# Mutations in a nanobody designed against La-related protein 6

The target was the HTH La-type RNA-binding domain of human La-related protein 6.

Target sequence: KPPDEELIKKLVDQIEFYFSDENLEKDAFLLKHVRRNKLGYVSVKLLTSFKKVKHLTRDWRTTAHALKYSVVLELNEDHRKVRRTTPVPLFP

Starting nanobody, numbered sequentially along the chain: AVQLQASGGGFVQPGGSLRLSCAASGFDYGRYLVGWFRQAPGKEREFVSAIHEILGTTYYADSVKGRFTISRDNSKNTVYLQMNSLRAEDTATYYCAAIKRTFSGGYEAEYWGQGTQVTVSS

All structures were generated by a model, and effects on binding were predicted by scoring them rather than measured.

Mutant 1. The mutation F103R, in the nanobody's CDR3, was inferior to the starting design by the score. It exchanged an aromatic ring for a flexible, positively charged side chain. Neither design could be placed reliably on the target, so contacts could not explain the result.

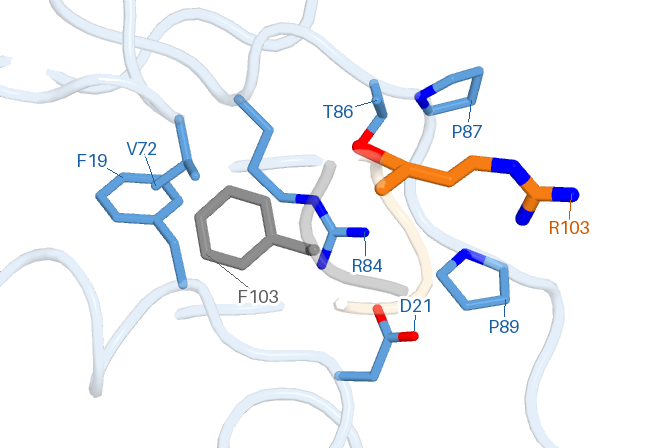
F103R, with the old side chain in gray, the new one in orange, and target residues including F19, D21, V72 and R84 in blue. Here and below, any dashes link polar atoms that lie close in one sampled model; a bond that most other predictions lack is treated as absent in the text.

Mutant 2. R31Y and L33F, both in CDR1, also scored as inferior to the start. Together they removed a charge and added aromatic bulk to the loop. The binding geometry remained uncertain, and their effects could not be separated.

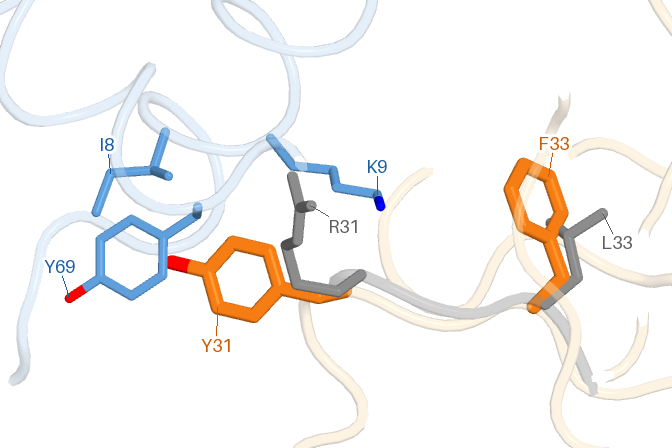
R31Y and L33F near target I8, K9 and Y69, with the old binder laid onto the new pose.

Mutant 3. Pairing L33F with R101W in CDR3 gave another mutant inferior by the score. These large rings likewise produced no dependable pose, and the starting design remained the current lead.

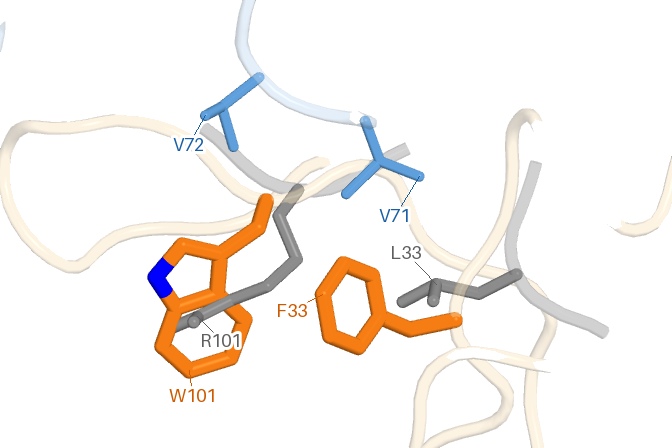
R101W and L33F with target V71 and V72.

Mutant 4. R31K in CDR1 with E53R in CDR2 was superior by the score and became the current lead. The nanobody now had a credible pose, yet its K31 only grazed target K68, S70 and V71, and its R53 made no consistent contact. Reversing the charge at position 53 might have suited a site containing the acidic E5, E16 and D21, but the contacts did not explain the gain, and neither mutation was tested alone.

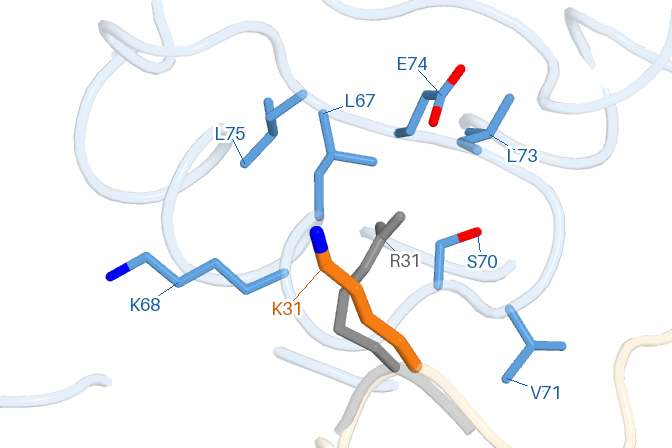
R31K beside target residues including K68, S70 and V71.

Mutant 5. By the score, G56Y in CDR2 with F103V in CDR3 was inferior to the current lead. Binder F103 had rested against target E16, F19, S20, V72, L73 and R84, whereas the smaller valine reached only V72 and R84. Binder Y56 packed against and hydrogen-bonded to target E5, which glycine had only brushed, and binder T102 met target T86. However, binder R72 lost its salt bridge to E5, and binder L33 left target V71. The shrunken footprint at 103 was a plausible cause, though G56Y may have contributed.

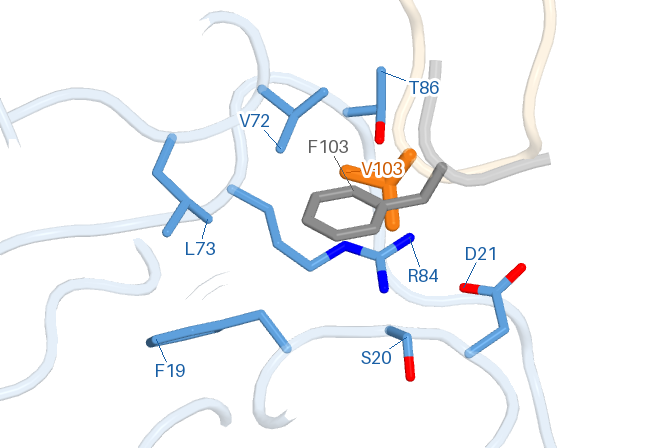
F103V among target residues including F19, S20, V72, L73 and R84.

Mutant 6. R101P in CDR3 proved superior by the score and was carried forward. Arginine had scarcely reached target V71 and V72, while proline packed against both. Binder F103 also gained a backbone-to-backbone hydrogen bond with target D21, giving up its contact with E16. Proline's compact, nonpolar ring probably suited the valines better than a long charged chain, and its restricted backbone may have helped position the loop.

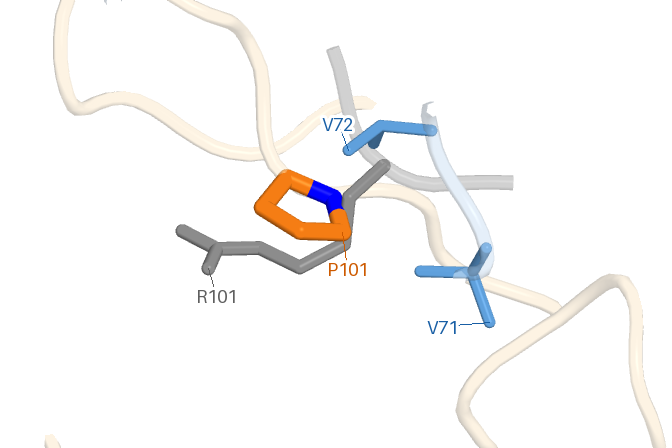
R101P beside target V71 and V72.

Mutant 7. F103Q left the nanobody far inferior to the current lead by the score. The phenylalanine's packing against target F19, S20, V72, L73 and R84 disappeared, as did the backbone bond to D21. In a shifted pose, glutamine lay against target T85 and hydrogen-bonded to the backbone of T85 and T86. Binder P101 lost target V72, while binder K31 gained bonds to the backbone of target K68 and S70. These polar contacts apparently could not replace a well-packed aromatic ring.

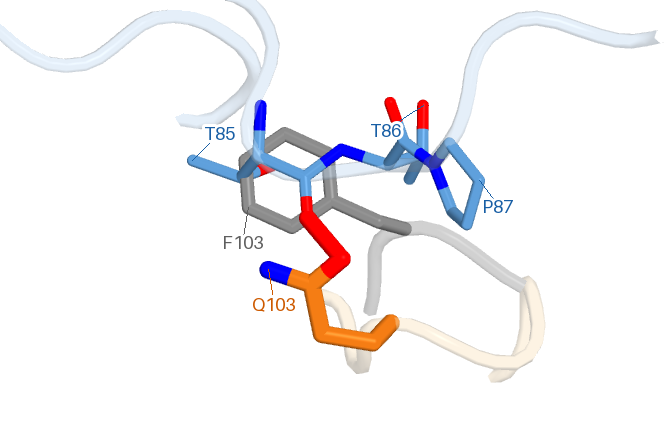
F103Q near target T85, T86 and P87, with the old binder laid onto the new pose.

Mutant 8. K31T in CDR1 scored about level with the current lead and was not kept. Lysine and threonine both merely skimmed target V71, which suggested that this side chain mattered little. A new hydrogen bond from binder K100 to the backbone of V71 brought no evident advantage.

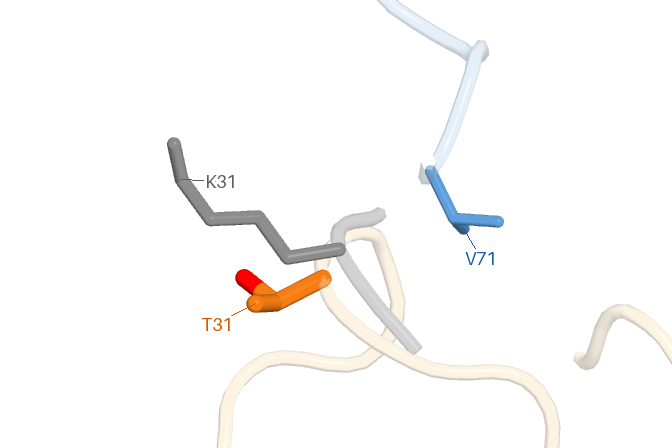
K31T beside target V71.

Mutant 9. The CDR3 pair P101R and T102E was inferior by the score. The restored arginine packed against target V72 but not V71, and glutamate only brushed V72, where threonine had made no lasting contact. Binder F103 traded its backbone bond with target D21 for contact with E16, and binder L55 lost a backbone hydrogen bond to target K9 while meeting V12. The changes at F103 reversed those of mutant 6, so losing proline probably accounted for at least part of the decline.

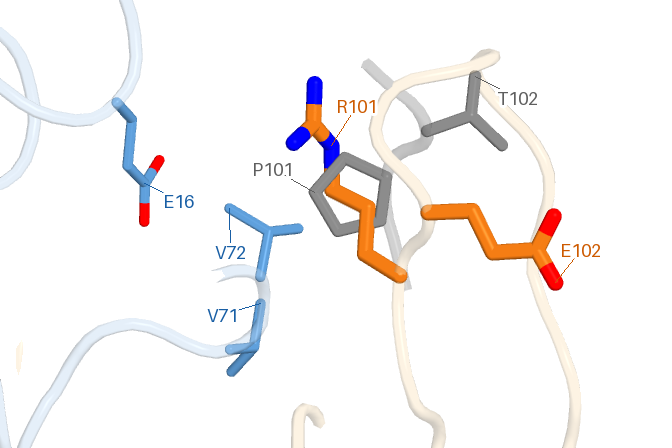
P101R and T102E with target E16, V71 and V72.

Mutant 10. With T102E and S104P in CDR3, the design was far inferior by the score. Both positions had been largely disengaged, and now binder E102 packed against target T86 and binder P104 against target D21. Among other rearrangements, though, binder F103 lost target F19 and binder L55 lost target K9. A second proline might have distorted the loop, or the added negative charge might have been unwelcome. Either way, new contacts at the mutated positions did not ensure stronger predicted binding.

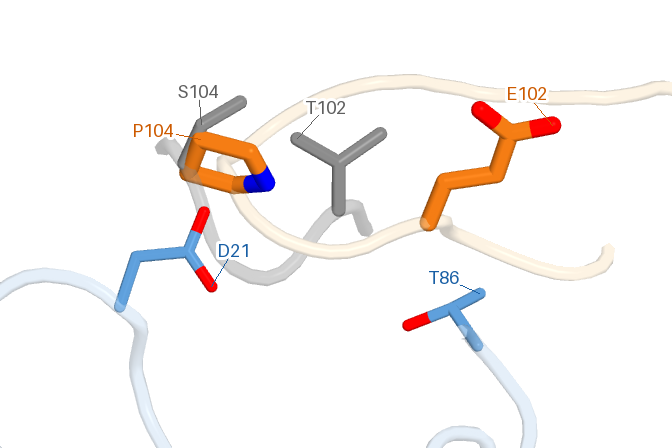
S104P and T102E with target D21 and T86.

Mutant 11. H52N in CDR2 combined with P101R was far inferior by the score. In the current lead, binder H52 hydrogen-bonded to the backbone of target Y69 and binder P101 lay against target V71 and V72, but this mutant had no trustworthy pose. It differed only by H52N from mutant 4, which did have one, so histidine appeared important. The shorter asparagine may have been unable to make the same bond.

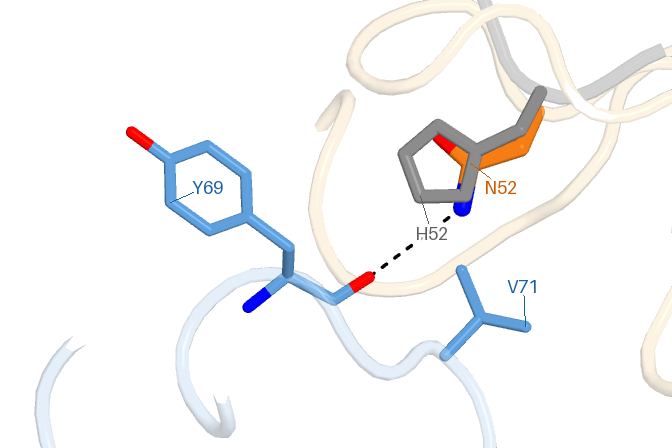
H52N with target Y69 and V71.

Mutant 12. The score placed F103H as far inferior to the current lead. Histidine kept the packing against target V72 and R84, added T86 and hydrogen-bonded to the V72 backbone, but it lost F19, S20, L73 and the backbone bond to D21. Binder L33 also came away from target V71. An aromatic ring alone thus seemed insufficient, and the patch probably favored phenylalanine's larger, less polar surface.

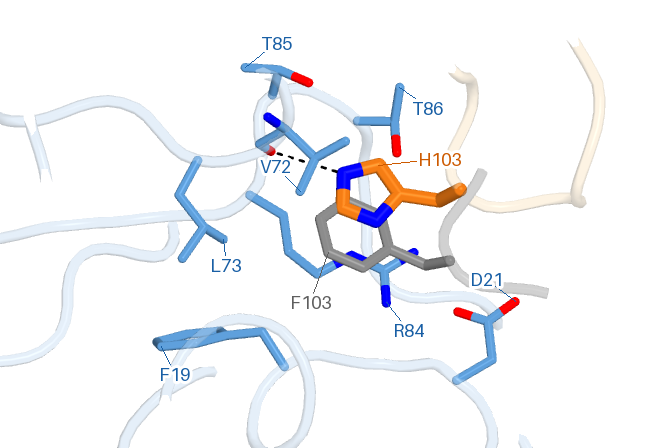
F103H among target residues including F19, V72, L73, R84 and T86.

Mutant 13. K31E, T57W and S104R, one in each CDR, were together superior by the score, and all entered the current lead. Where binder T57 had only grazed target K9, tryptophan spread across I8, K9, V12 and Y69. Nearby, binder L55 exchanged its contacts with target K9 for packing against E5. Binder positions 31 and 104 stayed in marginal contact with target V71 and D21, respectively. A broad indole ring suits nonpolar helical surface, including the hydrocarbon stem of a lysine, so T57W was the likeliest contributor, although it was not isolated.

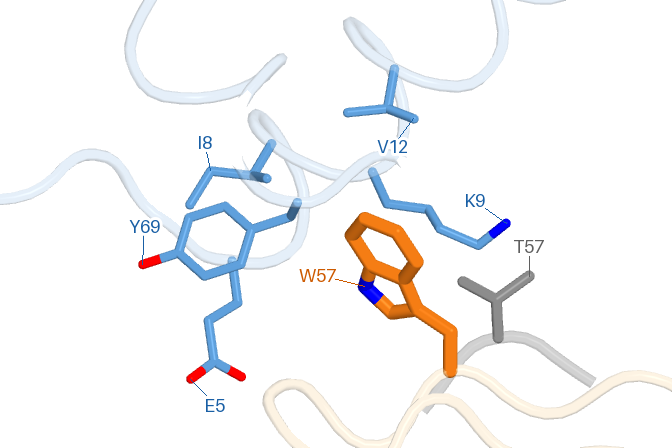
T57W with target E5, I8, K9, V12 and Y69.

Mutant 14. E31K, W57S and G106I made a mutant that was far inferior by the score. Serine retained only a glancing contact with target K9, giving up the surface that tryptophan had covered, and I106 in CDR3, like the glycine before it, had no stable partner. Binder K31 bonded to the backbone of target S70 and L73, and binder R104 formed a salt bridge with target D21. Meanwhile, binder L55 lost target E5, P101 lost target V72, and F103 lost its bond to D21. The result fitted an important role for W57 without proving it.

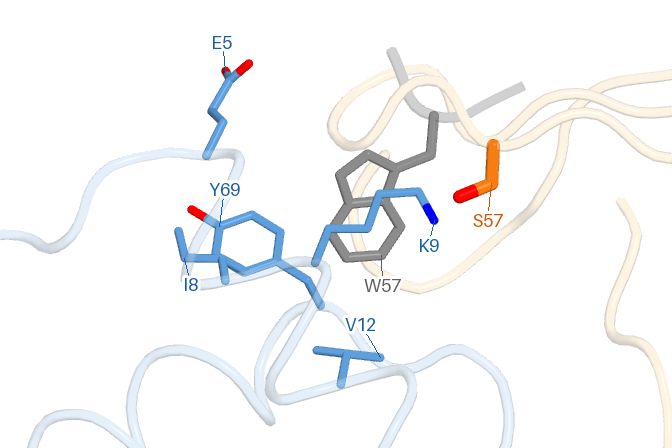
W57S with target E5, I8, K9, V12 and Y69.

Mutant 15. On its own, L55Y in CDR2 scored as far inferior to the current lead. Tyrosine kept leucine's contacts with target E5 and Y69 and added I8, but binder W57 lost its hold on target V12 and Y69. The larger side chain probably competed with its neighbor for the same stretch of surface.

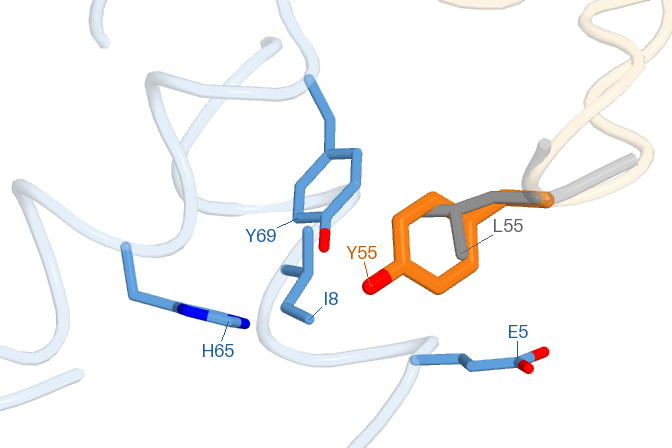
L55Y with target E5, I8, H65 and Y69.

Mutant 16. The CDR1 mutations G30I, Y32W and L33F were jointly far inferior by the score. Binder L33 had packed against target V71, with binder G30 and Y32 at the fringe of the same site. Once all were enlarged, the nanobody could no longer be placed with confidence. Crowding or the loss of glycine's flexibility was possible, but no reliable contacts were available to distinguish them.

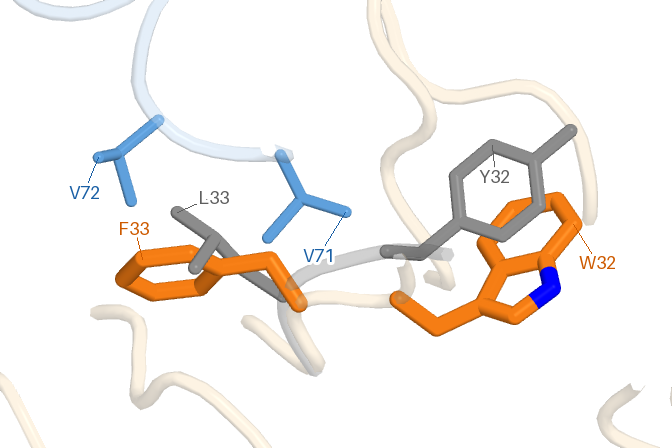
L33F and Y32W near target V71 and V72, with the old binder laid onto the new pose.

Mutant 17. Making P101M and F103R together in CDR3 gave a design far inferior by the score. It replaced both the proline that met target V71 and V72 and the ring that lay between target F19 and R84, and no convincing pose remained. Earlier losses at each position suggested that both mutations could have contributed.

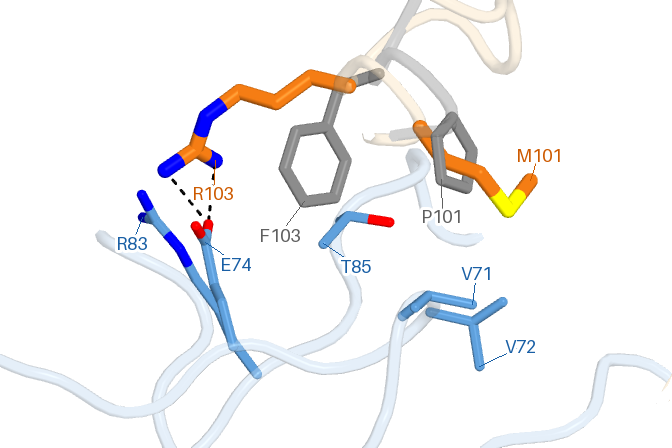
F103R and P101M near target V71, V72, E74, R83 and T85, with the old binder laid onto the new pose.

The best design overall was mutant 13, which differed from the start by R31E, E53R, T57W, R101P and S104R. It was far superior to the start by the score, and its interface was predicted with confidence.

Final sequence: AVQLQASGGGFVQPGGSLRLSCAASGFDYGEYLVGWFRQAPGKEREFVSAIHRILGWTYYADSVKGRFTISRDNSKNTVYLQMNSLRAEDTATYYCAAIKPTFRGGYEAEYWGQGTQVTVSS

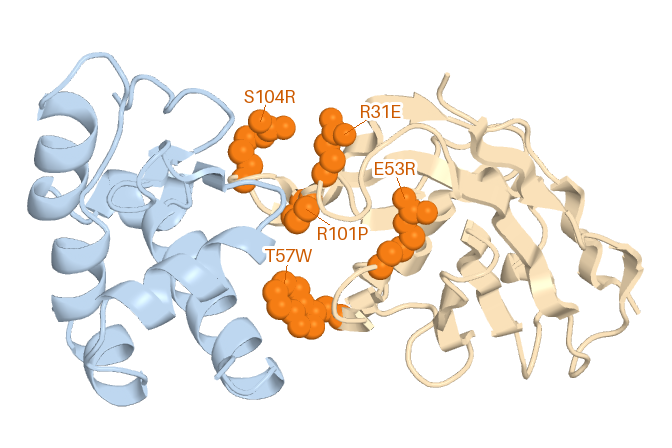
The final complex, with the target in pale blue, the binder in pale orange and side chains that differ from the start as orange spheres.

The predictions favored a binder that covered two patches with nonpolar side chains. In CDR3, that meant phenylalanine at 103 against target F19, S20, V72, L73 and R84, with a backbone bond to D21, and proline at 101 against target V71 and V72. In CDR2, it meant a broad aromatic at 57 over target I8, K9, V12 and Y69, with the binder's aliphatic I54 and L55 also against Y69. Binder H52 supplied a hydrogen bond to the Y69 backbone, and binder L33 added packing against target V71, while position 31 appeared tolerant.

The predictions disfavored smaller or more polar residues at 103, asparagine at 52, tyrosine at 55 and arginine in place of P101. Combinations that removed W57 or contained L33F or T102E also fared poorly, although those mutations were never tested alone. Extra contacts generally did not improve predicted binding when they came at the expense of the packing made by F103 or W57.